The target is a bacterial protein with an Activator of Hsp90 ATPase homologue 1/2-like C-terminal domain. Its site combines a helical stretch, loops rich in acidic residues and a pair of strand arginines.

Target sequence: MNDLSVVVSRTFSAPRTKVFEAWLDPQVLALFMQPCEGGPPATVTNNPVEGGDFEIIMRADDREIPHRGVYREINRHSRLAFTWESPFSLPDSVVTLDFKDVEGGTELTLTHVKFPSEESRDGHEGGWKGILAALMPVLAESKAA

The starting antibody Fv: VH: QVQLVQSGAEVKKPGASVKVSCKASGYTFTDFAMHWVRQAPGQGLEWIGKISPYSGITHFNQKFEDRATLTVDRSTSTVYMELSSLRSEDTAVYYCAKQNWFYIAYWGQGTTVTVSS VL: DIQMTQSPSSLSASVGDRVTITCRTSGNINFPVAWYQQKPGKAPKLLIYNDDRLADAVPSRFSGSGSGTDYTLTISSLQPEDFATYYCQHNFRVPSTFGGGTKVEIK

Folding the sequences together gives this model.
Amino acid sequence: MNDLSVVVSRTFSAPRTKVFEAWLDPQVLALFMQPCEGGPPATVTNNPVEGGDFEIIMRADDREIPHRGVYREINRHSRLAFTWESPFSLPDSVVTLDFKDVEGGTELTLTHVKFPSEESRDGHEGGWKGILAALMPVLAESKAA
Amino acid sequence: QVQLVQSGAEVKKPGASVKVSCKASGYTFTDFAMHWVRQAPGQGLEWIGKISPYSGITHFNQKFEDRATLTVDRSTSTVYMELSSLRSEDTAVYYCAKQNWFYIAYWGQGTTVTVSS
Amino acid sequence: DIQMTQSPSSLSASVGDRVTITCRTSGNINFPVAWYQQKPGKAPKLLIYNDDRLADAVPSRFSGSGSGTDYTLTISSLQPEDFATYYCQHNFRVPSTFGGGTKVEIK
Repeated sequence: MNDLSVVVSRTFSAPRTKVFEAWLDPQVLALFMQPCEGGPPATVTNNPVEGGDFEIIMRADDREIPHRGVYREINRHSRLAFTWESPFSLPDSVVTLDFKDVEGGTELTLTHVKFPSEESRDGHEGGWKGILAALMPVLAESKAA
Repeated sequence: QVQLVQSGAEVKKPGASVKVSCKASGYTFTDFAMHWVRQAPGQGLEWIGKISPYSGITHFNQKFEDRATLTVDRSTSTVYMELSSLRSEDTAVYYCAKQNWFYIAYWGQGTTVTVSS
Repeated sequence: DIQMTQSPSSLSASVGDRVTITCRTSGNINFPVAWYQQKPGKAPKLLIYNDDRLADAVPSRFSGSGSGTDYTLTISSLQPEDFATYYCQHNFRVPSTFGGGTKVEIK
């Protein structure tokens, strides 16, 4: 159904600035844009301005899976929104990241809307949970802002 | 209506090999990994390995990597698991299981392999 | 390797009881966990995926929760047909592993 959505949240022991900038830095993105451990880093190119394009080629096991989109909102350190196109999603699906200060770190809430089926929605839910899990160690060791 | 239909029961002697087939239908065969899992009598589930039907690339539990072989026949949508140098402790029910995204969603009916002298 | 330690290994409960099964991982995976129900002589059946999503036709008395290293399957009001063995599983990295299982017996 077109009203299908994913909402996933995770708290990181890092400041909002560091968590936010990880989503715009292609070197950092390459390290966590992988829903399962065990593959090589993603290939990321982006122009991180509103209206700018990005491409993220994820490597899951033996497959390269291209993801493309356009940044729709860059409200620095509080909100990031972009379109998300892959073989498994609608071209105009939208991901929104909201970054909130909490005790001990940052709460990130990811909302992804517009799916062709419950199966696609559930698959992306699992994938985003995996990507957010992969971000945790990257923020612990990363020099990103 | 995903279906995974496995080949029939096998009885083997120690030192032999067994090859179990798993024919898939109801989905795009090459899109999802196929896992193999076994269960010895009265025991829990033990992961053997997986294969990508897209590329043929395999990953194994280290316990099995010297004796297990996974292959695919894309023209028949069939995955094969071969286990060599069989021992009595290899007596188990062997399942193929289709991954959906990040979890195993569908299981074959199981194939009983009995290893006895 | 990430190991899944499941507890208890068995339990007995009455119809209507709340049953809780836990699964602990040997490392902090923070990754979706699945739960399976297996009845004697049958293949396992997917019960819960993505930590807390019910598979098709699974009754709402089943629920999943957890994060990090601790994951839980709950049956809110045990029914006679819930006699089975339950397994957790991760597929975070190779090798994928299952918990040792929890056999649920109805008093």

Numbering runs sequentially along each chain. Antibody residues are marked VH or VL, and unmarked residues belong to the target. All structures and outcomes here are computed, so real binding may differ. Each mutant is compared with the parent sequence, the best design up to that point.

We begin with VL N30V + F92H. VL Asn30, in CDR-L1, hydrogen-bonds to Arg10, while VL Phe92, in CDR-L3, lies against Glu37 and pairs with its backbone. The mutant's affinity is estimated to be lower than the parent's. No reliable pose emerges, so neither substitution can be singled out.

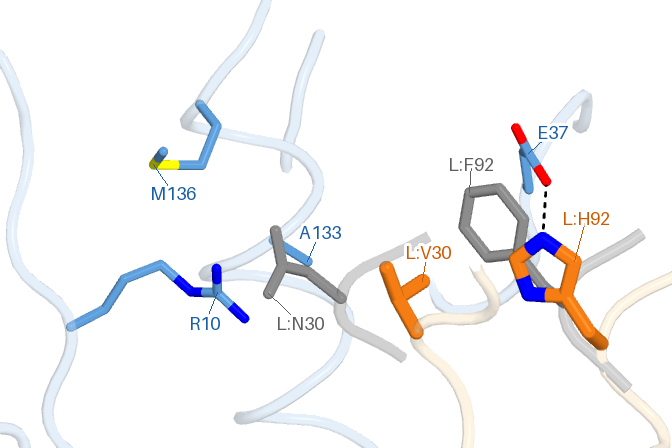
VL N30V + F92H near Arg10 and Glu37, with old side chains gray, new ones orange and target residues blue. Throughout, dashed lines are the polar contacts of just the one model drawn; a bond that most other predictions lack is treated as absent in the text.

VL F92Y changes only the aromatic ring beside Glu37. It is predicted to enhance affinity and becomes the parent. Tyrosine keeps the packing and backbone bond, while VH Ser55 loses its packing against Asp62. These contacts do not explain the gain.

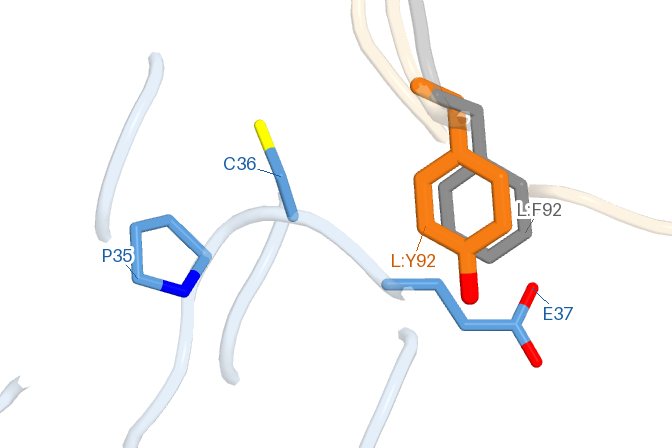
VL F92Y with Pro35, Cys36 and Glu37.

Next is VH F102Q + VL R53E. VH Phe102, in CDR-H3, covers Pro35, Cys36, Gly126 and Gly127. VL Arg53, in CDR-L2, forms salt bridges with Asp122 and Glu125, close to Arg121. Together, the substitutions appear to disfavor binding strongly in the model, which finds no dependable pose. Glutamine probably covers the nonpolar patch poorly, and glutamate would face two acids.

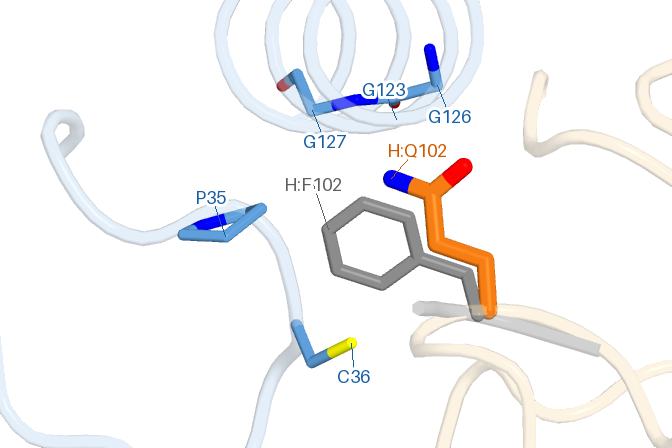
VH F102Q, overlaid on the parent's pose, with Pro35, Cys36, Gly126 and Gly127.

VL R53K + R93K swaps two arginines for lysines: the one bridging Asp122 and Glu125, and the CDR-L3 residue paired with Glu37. Estimated affinity falls below the parent's. VL Lys93 keeps its salt bridge, but VL Lys53 bridges only to Glu125. VL Asn50 also loses its hydrogen bond to Glu125, though VH Asn100 gains one to Glu119. Arginine's broad, forked tip may span neighboring acids better than lysine's single amine.

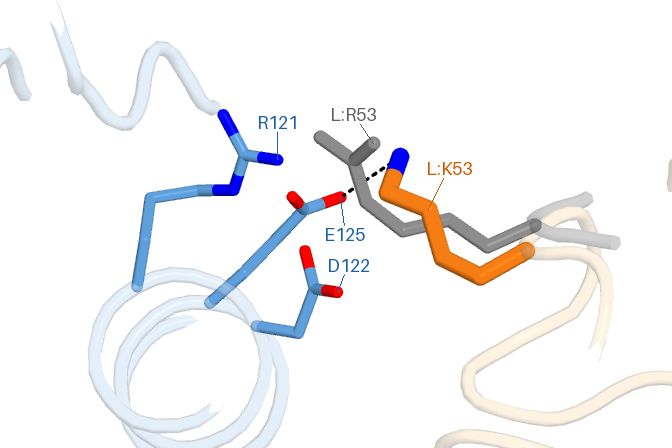
VL R53K with Arg121, Asp122 and Glu125.

In VH S52D + VL P32I, the CDR-H2 serine only grazes Asp61 and Asp62, while the CDR-L1 proline rests on Gly126 and Lys129. The mutant is predicted to lower affinity sharply, and its placement is uncertain. An aspartate could be repelled by the acidic loop, and losing proline could reshape CDR-L1.

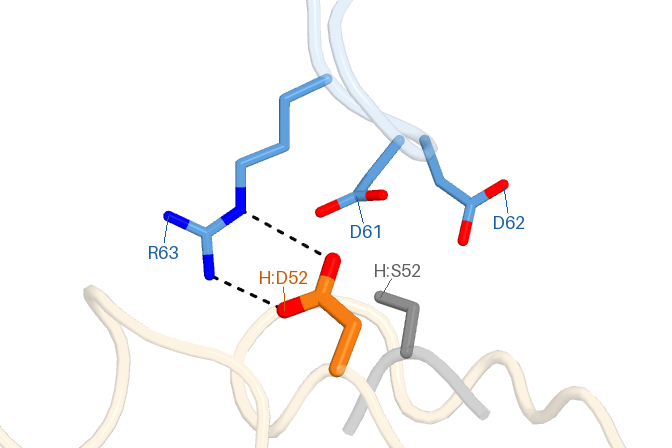
VH S52D with Asp61, Asp62 and Arg63.

VL N30E + D52A replaces the asparagine bonded to Arg10 and an aspartate lying near the like charge of Glu125. In the model, the pair appears to favor binding, and it is carried forward. VL Glu30 makes a salt bridge with Arg10, and VL Ala52 has no lasting contact. New packing forms at Glu119, Gly130 and Ala133, while the bridge from VH Lys50 to Asp61 is lost. Better charge matching is a plausible cause, though the credit cannot be divided.

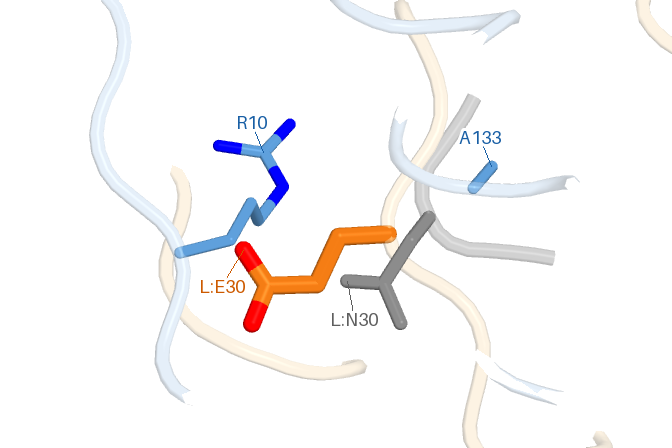
VL N30E with Arg10 and Ala133.

VH S55Q + I57K alters two CDR-H2 residues lying against Asp62, with the serine also hydrogen-bonded to it. Affinity is estimated to be higher, making this the new parent. Both new residues pack there, and the backbone of VH positions 55 to 57 now hydrogen-bonds to Asp62. VH Lys50 regains its bridge to Asp61, while VH Trp101 leaves Glu119. The benefit may come from a loop that cradles the aspartate, since the new lysine forms no salt bridge.

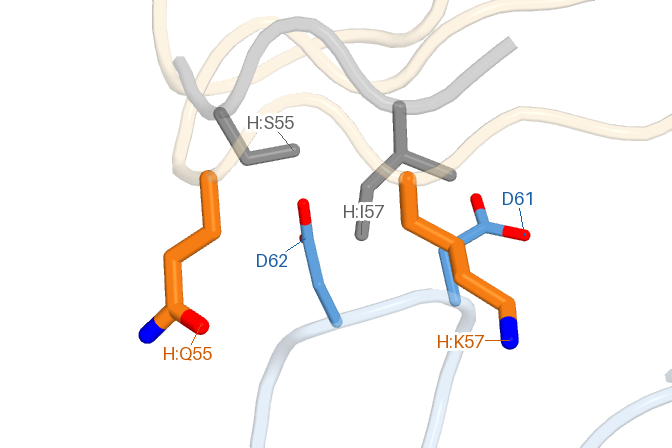
VH S55Q + I57K with Asp61 and Asp62.

VH Y54N + VL N50Q + VL Y92S reaches across the site. VH Tyr54 lies on Asp62 and Arg63, and VL Asn50 hydrogen-bonds to Asp122, Glu125 and Lys129. VL Tyr92 now touches Cys36, Glu37, Gly130 and Ala133 and bonds to the backbone of Ala134. A large loss of affinity is predicted, with no trustworthy pose. Removing two rings probably costs packing, and a longer amide may not fit the asparagine's network.

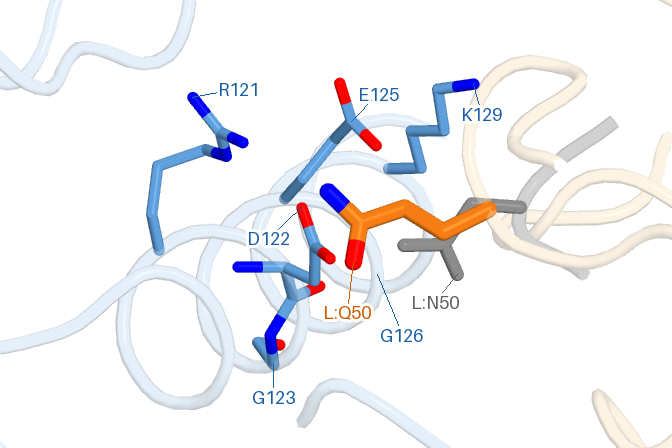
VL N50Q, superimposed on the parent's pose, with Asp122, Glu125 and Lys129.

VL R53D + R93E reverses the charges that pair with Asp122, Glu125 and Glu37. The combination appears strongly unfavorable for predicted binding, and the model cannot settle on a pose. The likely reason is that salt bridges give way to repulsion between acids.

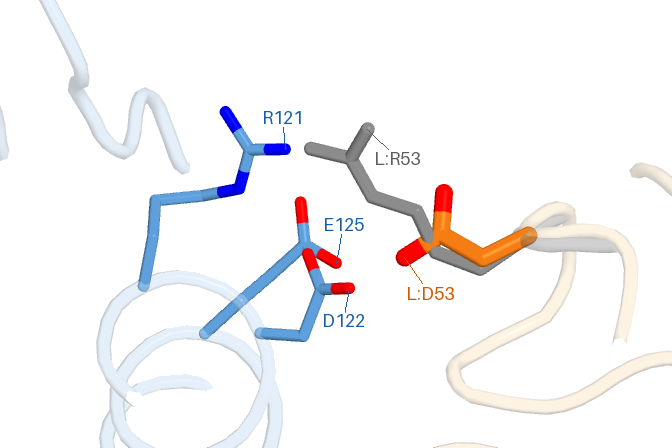
VL R53D, placed on the parent's pose, with Arg121, Asp122 and Glu125.

VH D31F + VL E30L puts hydrophobic side chains in place of acids that bridge to Arg63 and Arg10, respectively. Estimated affinity is far below the parent's, and the pose is unresolved. Neither replacement can balance an arginine's charge, which may account for the drop.

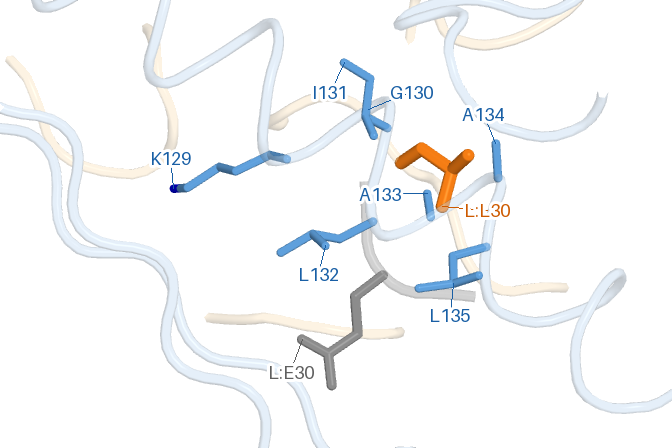
VL E30L, overlaid on the parent's pose, with the target stretch from Lys129 to Leu135.

VH Q55N shortens by one methylene the glutamine that packs against Asp62 and bonds to it through its backbone. This is predicted to lower affinity greatly. The asparagine bonds to the backbone of Asp61 instead. VH Ser52, Tyr54 and Gly56 all lose contacts with Asp62, although VH Lys57 gains a salt bridge to it. The loop's overall fit seems to matter more than an added charge pair.

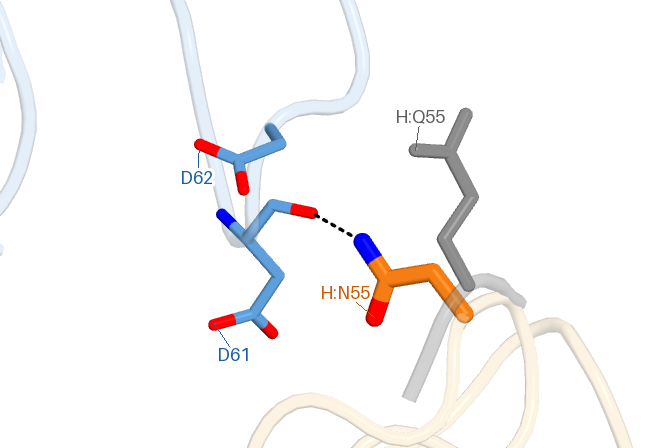
VH Q55N with Asp61 and Asp62.

VH S52Y + VL R93F introduces rings where a serine hydrogen-bonds to Asp62 and an arginine pairs with Glu37. In the model, the two appear to disfavor binding heavily. Both rings pack against the acids, but the original polar bonds vanish, along with those from VH Lys50 to Asp61 and VH Lys57 to Asp62. VL Tyr92 gains a bond to the backbone of Gly130. Packing is probably a poor substitute for polar partners around these carboxylates.

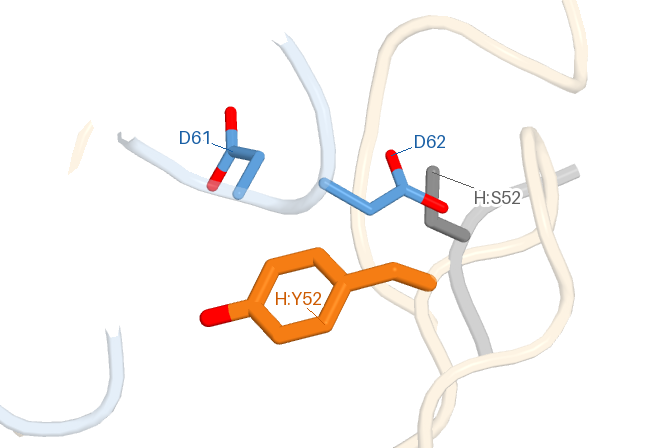
VH S52Y with Asp61 and Asp62.

VH N100R + VH F102N + VL R53K changes an asparagine that brushes Glu119, the phenylalanine over Pro35, Cys36, Gly126 and Gly127, and the arginine bridging Asp122 and Glu125. Affinity is estimated to be much lower, with no convincing pose. As with glutamine earlier, an amide at VH 102 may leave the nonpolar patch poorly covered, but the other substitutions could contribute.

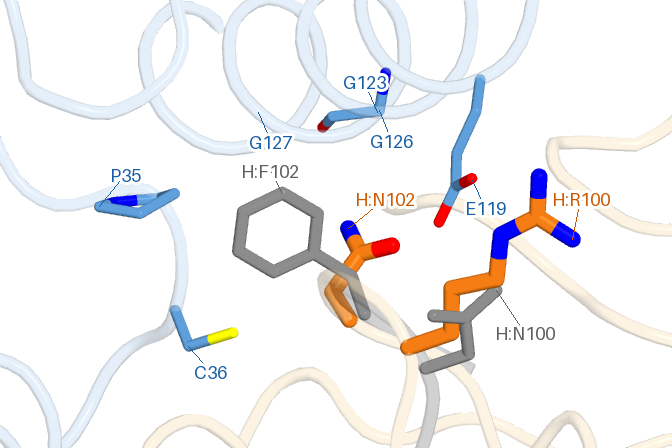
VH N100R + F102N with Pro35, Cys36, Glu119, Gly126 and Gly127.

In VH H59T + VL N28W + VL A52D, the histidine packs against Asp61, the asparagine just reaches Met136, and the alanine has no stable partner. The mutant is predicted to enhance affinity and becomes the parent. VL Trp28 spreads over Met136, Pro137 and Ala140. VL Glu30 also reaches Met136, and VH Lys57 bonds to the backbone of Asp61. VH Thr59 makes no steady contact, and VL Asp52 is back beside Glu125. The new hydrophobic packing is the likeliest benefit, though it is not tested alone.

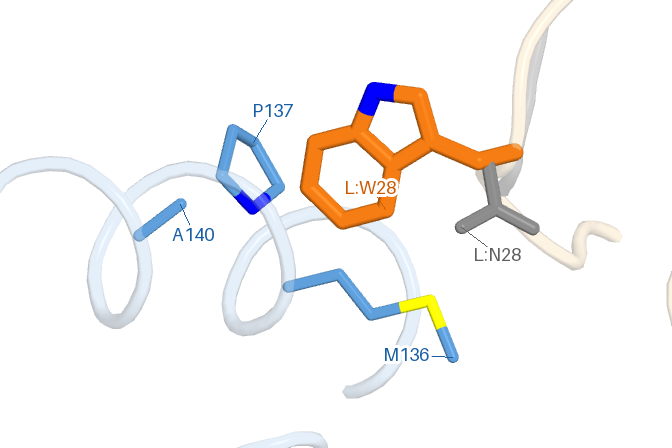
VL N28W with Met136, Pro137 and Ala140.

VH Y54W enlarges the ring lying on Asp62 and Arg63. Taken on its own, it appears neutral for predicted binding, so the parent stays. Tryptophan touches the same residues, with small gains and losses elsewhere, suggesting that either ring serves.

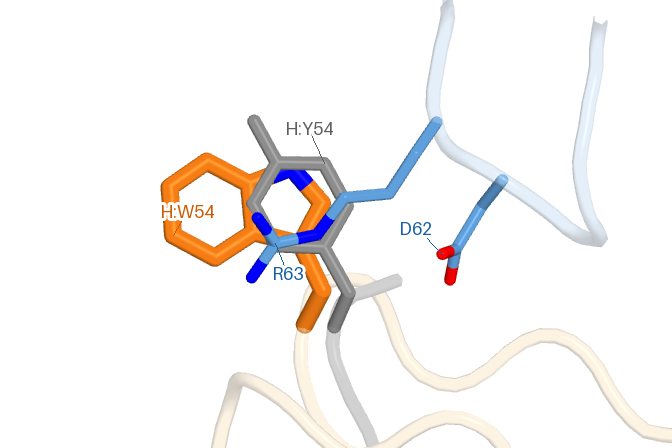
VH Y54W with Asp62 and Arg63.

The best design overall carries VH S55Q + I57K + H59T and VL N28W + N30E + F92Y. It is predicted to bind far better than the starting antibody, with a confidently modelled interface.

Final sequence: VH: QVQLVQSGAEVKKPGASVKVSCKASGYTFTDFAMHWVRQAPGQGLEWIGKISPYQGKTTFNQKFEDRATLTVDRSTSTVYMELSSLRSEDTAVYYCAKQNWFYIAYWGQGTTVTVSS VL: DIQMTQSPSSLSASVGDRVTITCRTSGWIEFPVAWYQQKPGKAPKLLIYNDDRLADAVPSRFSGSGSGTDYTLTISSLQPEDFATYYCQHNYRVPSTFGGGTKVEIK

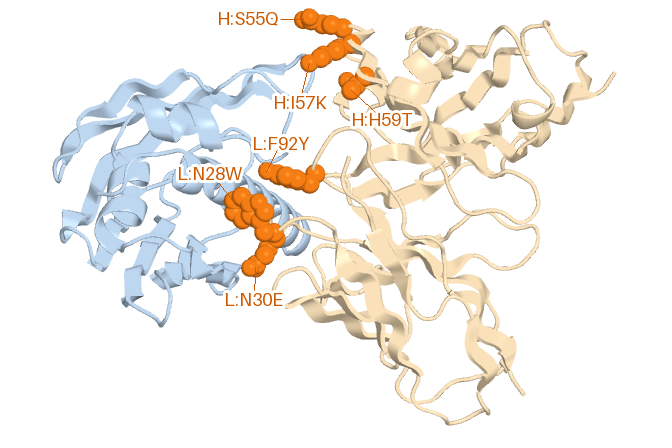
The whole final complex, with the target pale blue, the antibody pale orange and side chains that differ from the start as orange spheres.

For this target, the predictions favor matching charges patch by patch: acids at VH 31 and VL 30 for Arg63 and Arg10, an acid at VL 51 for Lys129, and arginines at VL 53 and VL 93 for Asp122, Glu125 and Glu37. Around Asp61 and Asp62, they favor a close-fitting CDR-H2 with VH Lys50, Ser52, Gln55 and Lys57, and either tyrosine or tryptophan at VH 54.

Aromatic rings supply much of the modelled packing: VH Trp101 on Phe88 and Gly123, VH Phe102 on Pro35, Cys36 and the helix glycines, VL Tyr92 by Glu37 and Ala133, and VL Trp28 on Met136, Pro137 and Ala140. VL Asn50 adds hydrogen bonds along the helix.

The predictions argue against shortening VH Gln55 to asparagine. With less certainty, since these substitutions come in groups, they also disfavor reversing or removing paired charges, trading the arginines for lysines, putting an acid or a bulky ring at VH 52, and replacing the packing rings with small polar side chains.